# Side-chain swaps in a nanobody modelled against superoxide reductase

The site on superoxide reductase from Eubacteriales is rich in carboxylates, which lie among polar groups, exposed backbone and a few nonpolar side chains. A binder must cover this surface while compensating for the water it displaces. Here, a 116-residue nanobody was edited stepwise, and each variant was compared with the parent sequence, meaning the best design up to that point. Each swap was judged by how a structure prediction model scored the interface, so structures and outcomes alike were computed, not measured.

Target sequence: MTNGNMKKMRFYRCPACGNLLFSTDDADVTCCGAKLTNLVMHKPDEENALQIEHSDGEWYITAPHEMHREHYISFVAFLAGDTMIVKKQYPEWGLDVRLPYIRHGMLLWYCTRDGLFYQNI

Starting nanobody: QVQLQESGGGLVQPGGSLRLSCAASGDISSIRGMGWYRQSPGKQRELVATINGKGAVSHVYSVKGRFTISRENAKNAWYLQMNSLKPEDTGVYYCHAWLRGLGGSWGQGTQVTVSS

The predicted pose of the binder on its target:
């Protein structure tokens, strides 16, 4: 992360209930009776890559990624400056995400099969 | 490089049907997936439906059960079957290809007008 105050953000996913959790720094996080570990962020492979365009003064995020109940992108998050924006995504619905056009931010997304990915934008 | 050409738009009454076609030429093997988008007057372009290289489909909620995206590999063509059309479906419809290497290609659009 290159955006100052947001570089200590930590992300967790509960494997039992599917909750997305986050903390602003290191934390002991428990959900559904189990301790969660901080998700490791990965650069995307081609299957998990998102299309990112500047459109109408916004970041416009789309992809041909699978969006089935057992394999989908469950959230898209944007970290920029001192702000985090999270857009929950739903199975069977396509990705069609618009975010503020703030340069030098980090886009993150979680694939239920393949984990957490990031892209500096 | 991929070129896309839409066809099949037109004027139709509410409740009617249209079938849009998108023909692709050029480096077809680079296509990772295809989508149909639309832009209504005074609104931003929005996703309508997608299909990827494995045949998995998705769509926007407002068209569920009414629109169907499909692929015909032998013709390098993709289709959007639009049934039970409503006035709010009016707009310019674009096909879009997601390409390897994070590129994309857009068609020039075809007008769909749903009006009595």
């Amino acid at each position: 992360m290159t955006n100052g105050n947001m570089k200590k953000m930590r992300f967790y996913r509960c494997p039992a209930c599917g909750n997305l959790l986050f903390s602003t720094d290191d934390a002991d996080v428990t959900c559904c009776g189990a301790k969660l570990t901080n998700l490791v962020m990965h650069k995307p492979d081609e299957e998990n890559a998102l299309q990112i365009e500047h459109s109408d003064g916004e970041w416009y995020i789309t992809a041909p990624h699978e969006m089935h109940r057992e394999h989908y992108i469950s959230f898209v998050a944007f970290l920029a400056g001192d702000t985090m924006i999270v857009k929950k995504q739903y199975p069977e619905w396509g990705l069609d995400v618009r975010l503020p056009y703030i340069r030098h931010g980090m886009l993150l997304w979680y694939c239920t099969r393949d984990g957490l990915f990031y892209q500096n934008i | 490089q991929v070129q896309l050409q839409e066809s099949g738009g037109g004027l139709v009454q509410p409740g009617g049907s249209l079938r849009l076609s998108c023909a692709a030429s050029g480096d077809i093997s680079s296509i990772r997936g295809m989508g149909w988008y639309r832009q209504s007057p005074g609104k931003q372009r929005e996703l309508v439906a997608t299909i990827n290289g494995k045949g998995a489909v998705s769509h926007v909620y407002s068209v569920k059960g009414r629109f169907t995206i499909s692929r015909e590999n032998a013709k390098n063509a993709w289709y959007l079957q639009m049934n039970s059309l409503k006035p709010e479906d009016t707009g310019v419809y674009y096909c879009h290809a997601w390409l390897r290497g994070l590129g994309g290609s857009w068609g020039q659009g075809t007008q769909v007008t749903v009006s009595s």

Numbering is sequential along each chain and follows no antibody scheme. In the starting model, the binder's CDR1 lay against target Glu46 and Pro64, and CDR2 reached Glu47 and the loop from Pro64 to His68. CDR3 met target Glu46, Ala49, Gln51 and Thr62 to Pro64. Framework residues added contacts that included target Glu53, Glu58, Tyr60, Asp96 and Arg98.

## 1. R32K

R32K, in CDR1, left the score essentially unchanged, and the parent sequence was kept. Like arginine, the lysine hydrogen-bonded to the backbone of target Glu46 and packed on Pro64. It also formed a salt bridge with Glu46, while binder Arg100 lost its own. One ion pair thus appeared to stand in for another.

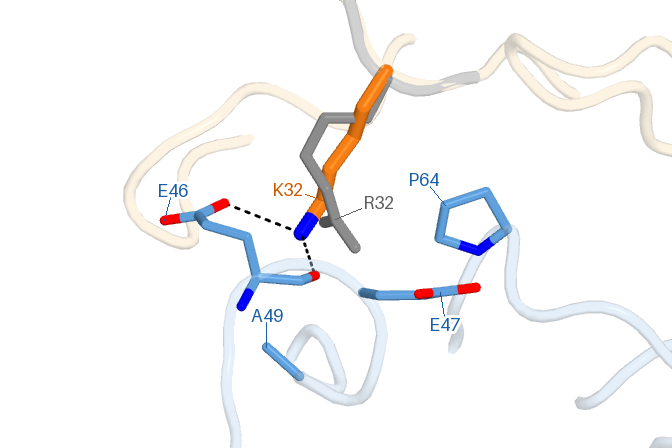
R32K near target Glu46, Glu47, Ala49 and Pro64, with the old side chain gray, the new one orange and target residues blue. Each close-up shows one of several predicted models, with close polar atoms joined by dashes; the text counts only contacts that most of the models share.

## 2. G104E

G104E, in CDR3, was computed to be strongly unfavorable. The glycine had only grazed target Gln51, and the variant could not be placed on the target with confidence. A new carboxylate near target Glu53 would plausibly be repelled, although crowding could also have contributed.

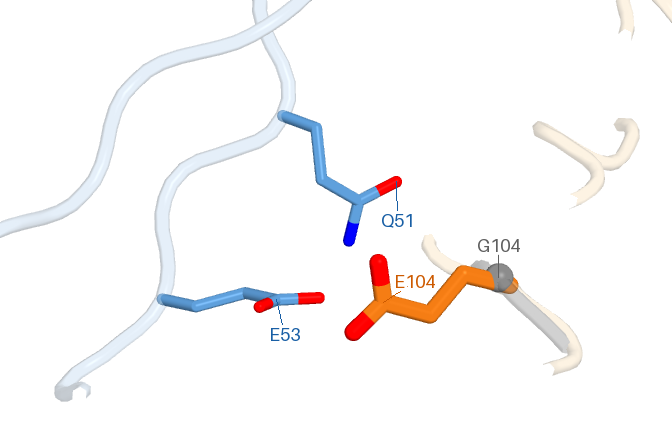
G104E laid onto the parent's pose, with target Gln51 and Glu53.

## 3. L102Q

L102Q, in CDR3, scored level with the parent sequence and was not retained. Leucine had packed on target Ala49 and made a backbone hydrogen bond to Gln51, whereas glutamine bonded to target Gln119. The exchange of nonpolar for polar contact was apparently even.

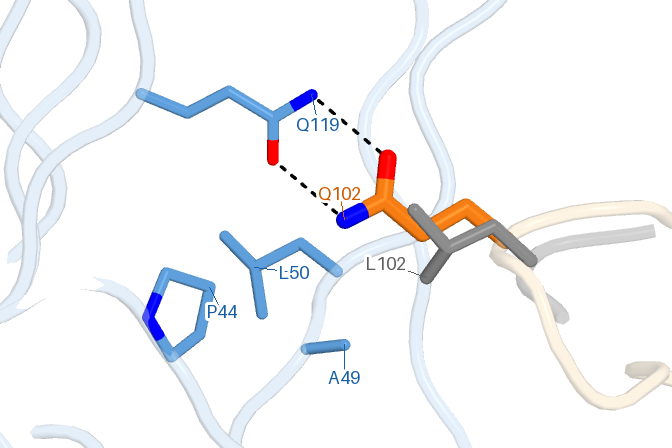
L102Q with target Pro44, Ala49, Leu50 and Gln119.

## 4. L102G

L102G was likewise computed to be neutral and was set aside. Glycine held no persistent contact with the target, although binder His96 gained a hydrogen bond to target Gln51. Together with the previous step, this suggested that the leucine side chain was dispensable.

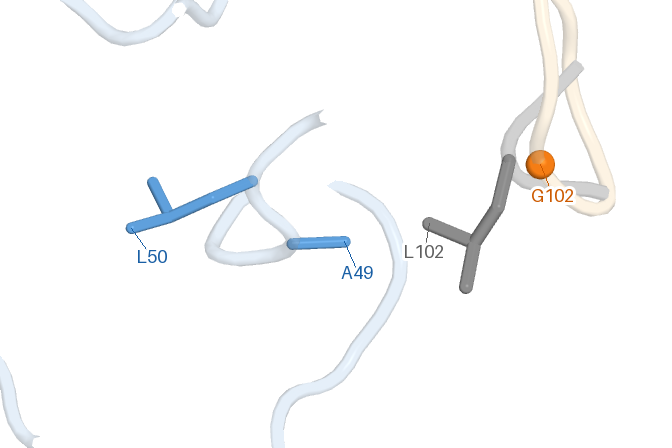
L102G with target Ala49 and Leu50.

## 5. W98L

With W98L, in CDR3, the nanobody was predicted to bind far more weakly. Tryptophan had packed on target Gln51, Thr62, Ala63 and Pro64 and hydrogen-bonded to Thr62. The variant had no reliable binding orientation. Leucine offers neither the broad face of an indole nor its hydrogen-bond donor, and either loss could have mattered.

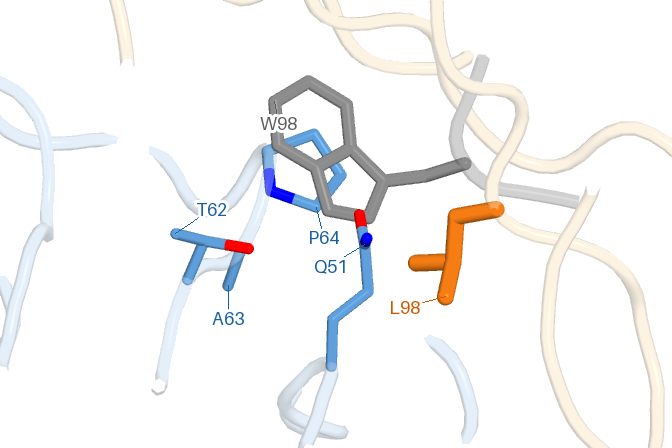
W98L with target Gln51, Thr62, Ala63 and Pro64.

## 6. N52D

N52D, in CDR2, was markedly inferior by the score. Asparagine had packed on target Pro64 and bonded to its backbone, but the variant yielded no well-defined complex. Aspartate has nearly the same shape, so the likely cause was a hydrogen-bond donor becoming a negative charge beside a backbone carbonyl and near target Glu66.

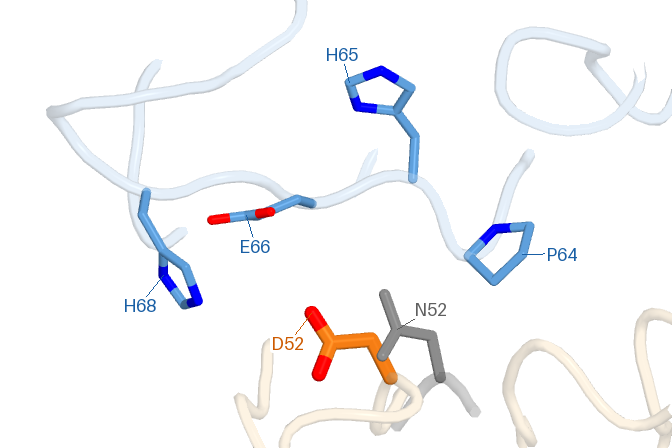
N52D with target Pro64, His65, Glu66 and His68.

## 7. V57P

V57P, in CDR2, was computed to be highly unfavorable. Both residues merely brushed target His68, but contacts shifted elsewhere. Binder Asn52 and Trp98 lost their hydrogen bonds to target Pro64 and Thr62, and binder Leu47 moved its backbone bond from target Asp96 to Tyr60. New contacts from binder Tyr37 and Gln44 did not make up the difference. Proline restricts the backbone and lacks an amide hydrogen, and so may have distorted CDR2.

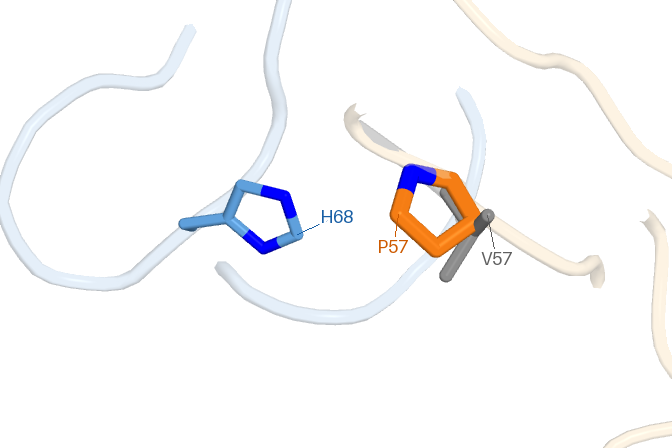
V57P beside target His68.

## 8. R32P/N52H/S58N

R32P/N52H/S58N, spanning CDR1 and CDR2, was predicted to bind more weakly. Binder Pro32 still packed on target Glu46 but lost the bond to its backbone. His52 packed on target Glu47 and Pro64 without the asparagine's hydrogen bond. Asn58, replacing a serine with little contact, packed on target Met67 and bonded to the backbone of His65 and Met67. The losses apparently outweighed these gains, though no single swap could be blamed.

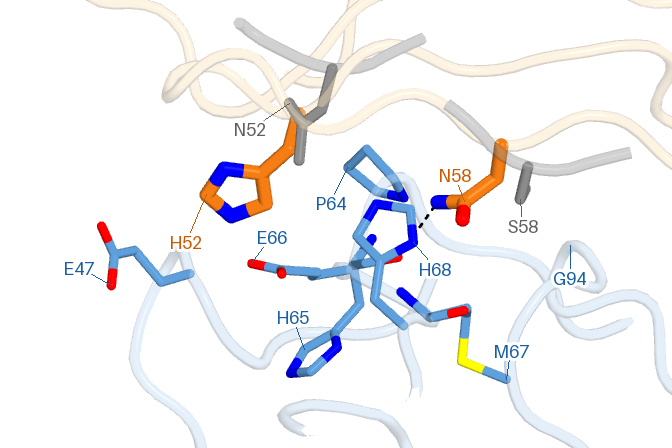
S58N and N52H with target Glu47, Pro64 through His68, and Gly94.

## 9. G104S

G104S was superior by the score and became the parent sequence. Serine touched target Gln51 as lightly as glycine had, so the contacts did not explain the gain. A small, uncharged side chain may have steadied CDR3 without the penalty inferred for glutamate.

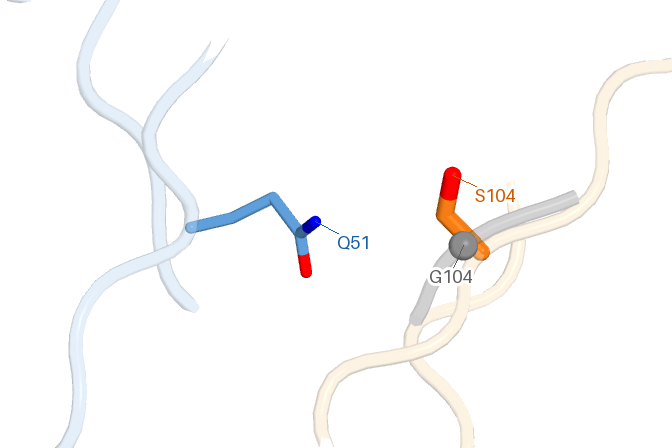
G104S beside target Gln51.

## 10. W98M

W98M was predicted to weaken binding severely. The tryptophan's contacts with target Gln51 and Thr62 to Pro64 again gave way to an uncertain placement. Flexible methionine fared no better than branched leucine, suggesting that hydrophobicity alone was insufficient here.

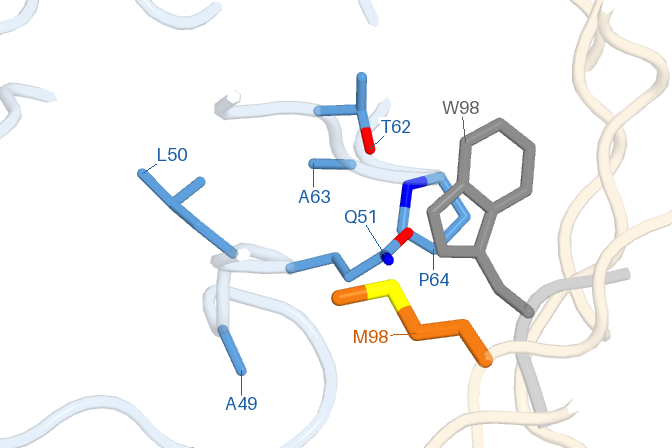
W98M with target Ala49 through Gln51 and Thr62 through Pro64.

## 11. G103L

G103L, in CDR3, made no appreciable difference to the score and was not kept. Contact with target Gln51 was marginal before and after, so the added bulk probably lay outside the interface.

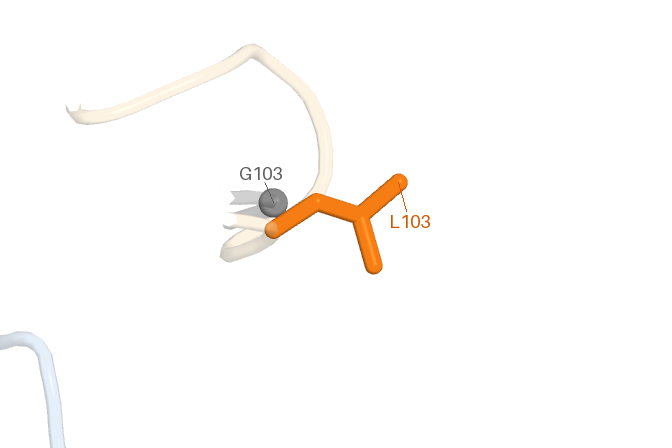
G103L, with no target residue close enough to be drawn.

## 12. A56G

A56G, in CDR2, was inferior by the score. Alanine had lightly touched target Glu66, and glycine grazed both Glu66 and His68, while binder Asn52 gained a hydrogen bond to Glu66. These contacts gave no clear reason for the decline, which may have reflected a looser loop.

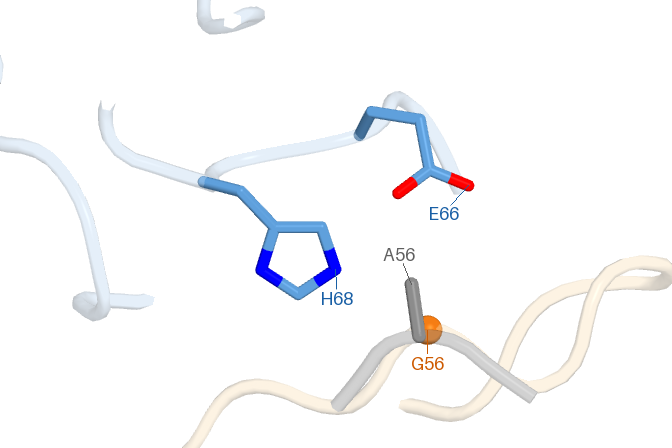
A56G with target Glu66 and His68.

## 13. R100A

R100A, in CDR3, was computed to be about neutral, and the parent sequence stood. Arginine had packed on target Glu46, which alanine scarcely reached. This second basic residue near Glu46 seemed expendable while binder Arg32 remained.

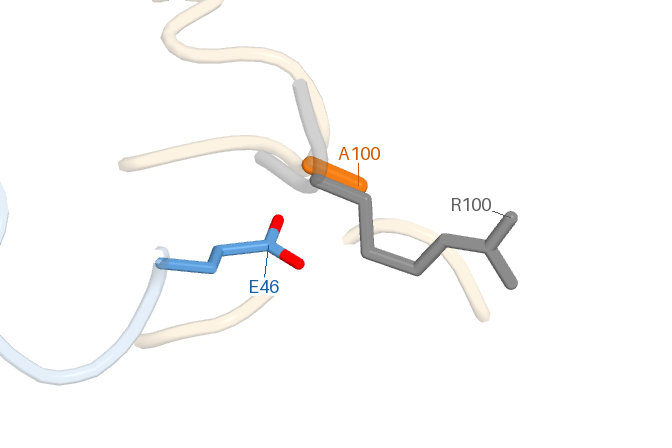
R100A beside target Glu46.

## 14. R32F

R32F was predicted to bind much more weakly. Phenylalanine kept the arginine's packing on target Glu46 and also met Pro64, but binder Trp98 and Leu102 lost their hydrogen bonds to target Thr62 and Gln51. Binder Leu47 again switched from target Asp96 to Tyr60. Since lysine had been tolerated, this acidic region appeared to prefer a flexible, positively charged partner.

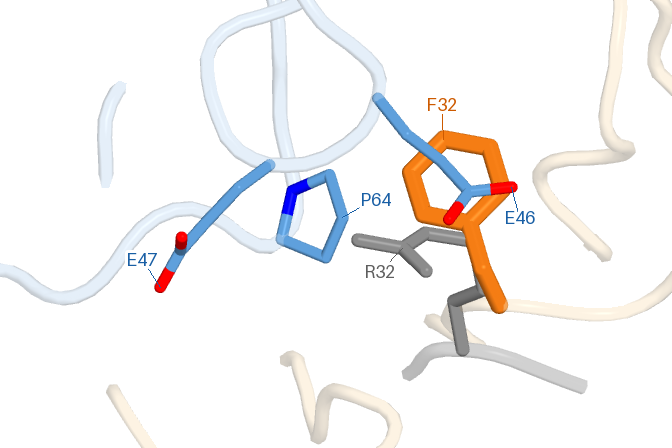
R32F with target Glu46, Glu47 and Pro64.

## 15. S58L

S58L, in CDR2, was computed to be favorable and was carried forward. Serine had barely reached target Met67, Glu92, Trp93 and Gly94, whereas leucine packed on all four, plausibly burying more nonpolar surface. Binder Ser104 also gained packing on target Gln51, and Trp106 bonded to target Glu53. The gain came despite lost contacts from binder Tyr37, His59 and Tyr61 to target Tyr60, Gly94 and Trp93, respectively.

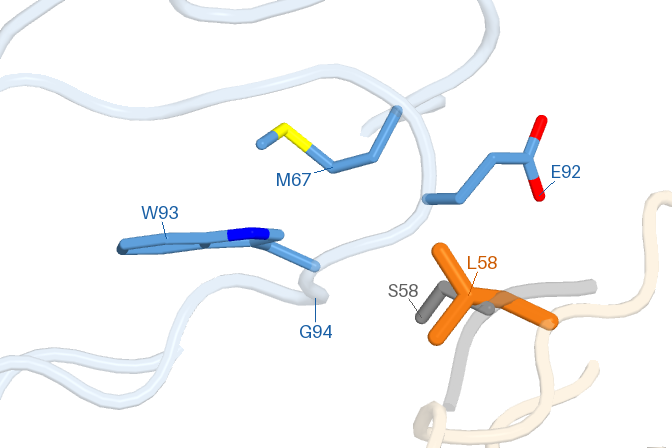
S58L with target Met67, Glu92, Trp93 and Gly94.

## 16. N52D/G101T/S104R

N52D/G101T/S104R, spanning CDR2 and CDR3, was far inferior by the score. In the parent sequence, Asn52 had bonded to target Pro64, Gly101 had skimmed target Glu46, and Ser104 had packed on target Gln51 and bonded to Glu53. No dependable arrangement emerged for the variant. N52D alone had been as damaging earlier, so little could be concluded about its companions.

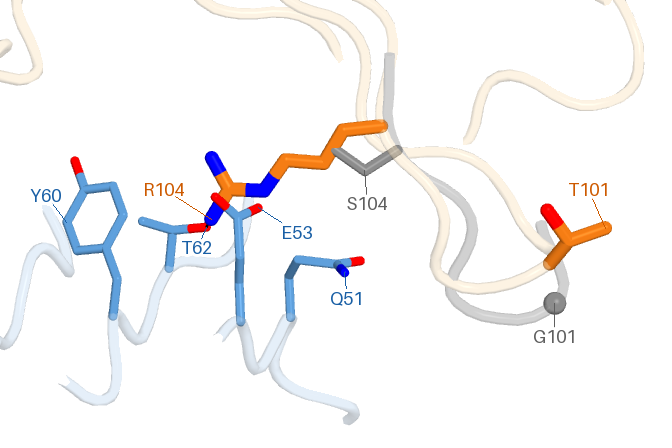
S104R and G101T with target Gln51, Glu53, Tyr60 and Thr62.

## 17. R32N/L58N/G101K

R32N/L58N/G101K, involving all three CDRs, was computed to be very unfavorable. Binder Asn32 lost the arginine's salt bridge and hydrogen bond to target Glu46, and Asn58 gave up the leucine's packing on target Met67 and Glu92 to Gly94. Lys101 hardly touched Glu46 and supplied no replacement ion pair. Either loss could have contributed, but they were not separated.

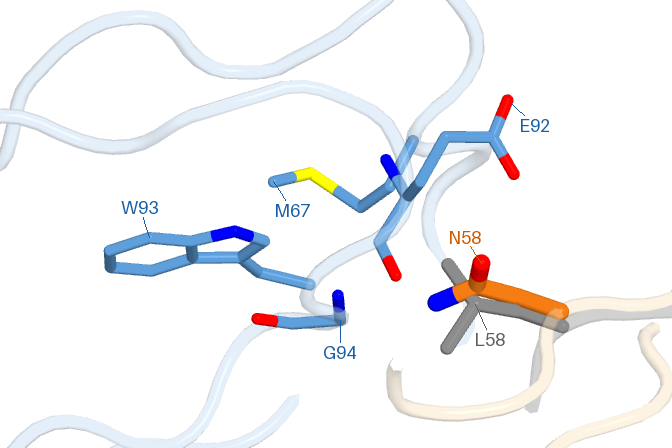
L58N with target Met67, Glu92, Trp93 and Gly94.

## 18. N52G/V57I/G101L

N52G/V57I/G101L scored about the same as the parent sequence and was not adopted. Binder Gly52 lost the packing and hydrogen bond at target Pro64, Ile57 gained a backbone bond to target His68, and Leu101 stayed peripheral to Glu46. Compensation was possible, but the result suggested that aspartate's charge at position 52 had mattered more than the missing bond.

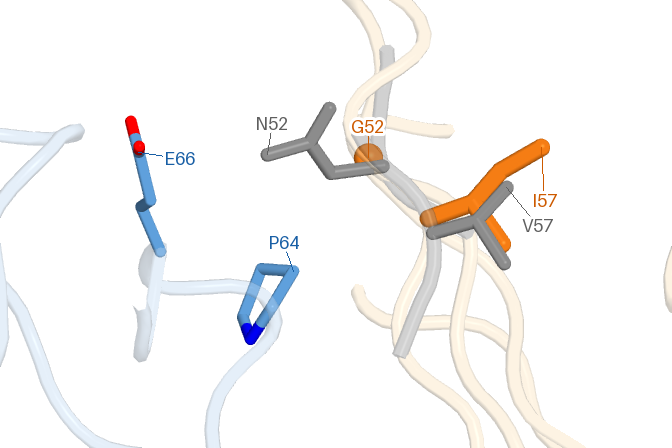
N52G and V57I with target Pro64 and Glu66.

## 19. A56T/L102Q/G103Y

A56T/L102Q/G103Y was predicted to bind more tightly and was retained. Binder Thr56 packed on target Glu66 as alanine had, and Tyr103 remained marginal to Gln51. Gln102 kept the backbone bond to target Gln51 and added hydrogen bonds to Gln119 and the Leu50 backbone. Binder Val57 and Leu58 gained contacts with target His68, while Asn52 lost its bond to Pro64 and Leu58 its packing on Trp93. L102Q alone had been neutral in an earlier parent, so the gain could be credited only to the combination.

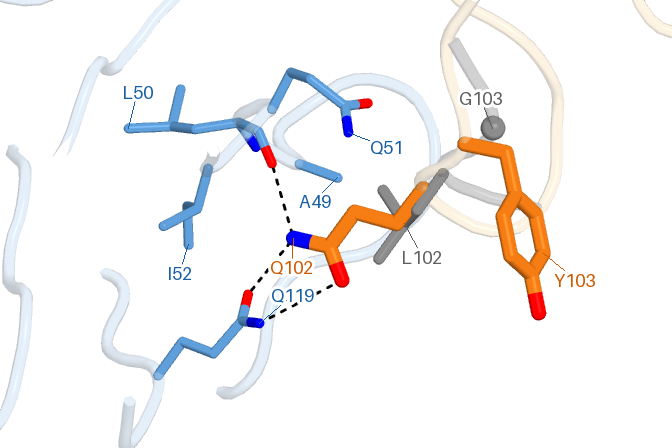
L102Q and G103Y with target Ala49 through Ile52 and Gln119.

## The resulting design

The best design carried A56T/S58L/L102Q/G103Y/G104S. It was far superior to the starting nanobody by the score and had a confidently predicted interface, although whether it binds in reality is unknown.

Final nanobody: QVQLQESGGGLVQPGGSLRLSCAASGDISSIRGMGWYRQSPGKQRELVATINGKGTVLHVYSVKGRFTISRENAKNAWYLQMNSLKPEDTGVYYCHAWLRGQYSSWGQGTQVTVSS

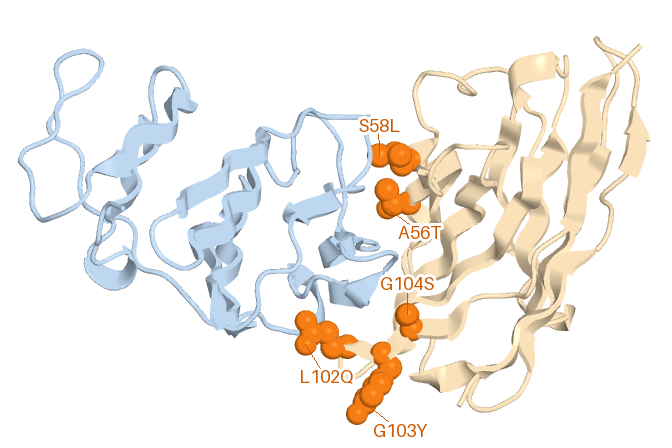
The whole final complex, with the target pale blue, the binder pale orange and side chains that differ from the start as orange spheres.

## What the predictions favored at this site

Three binder side chains stood out. The predictions favored tryptophan at 98, spanning target Gln51 and Thr62 to Pro64; arginine or lysine at 32, facing target Glu46; and leucine at 58, against target Met67, His68, Glu92 and Gly94. They also favored a small polar serine at 104, near target Gln51 and Glu53. Positions 100, 102 and 103 were tolerant, and Thr56, Gln102 and Tyr103 were supported only as a set.

The final model also included salt bridges from binder Lys54 and Lys64 to target Glu47 and Glu92, and contacts from framework residues Tyr37, Gln44, Arg45, Leu47 and Trp106. None of these positions was varied, so their importance remained untested.

The predictions argued against acidic residues at binder positions 52 and 104, aliphatic replacements for Trp98 and phenylalanine at 32. They also disfavored glycine at 56 and proline at 57, where backbone behavior probably mattered more than direct contact.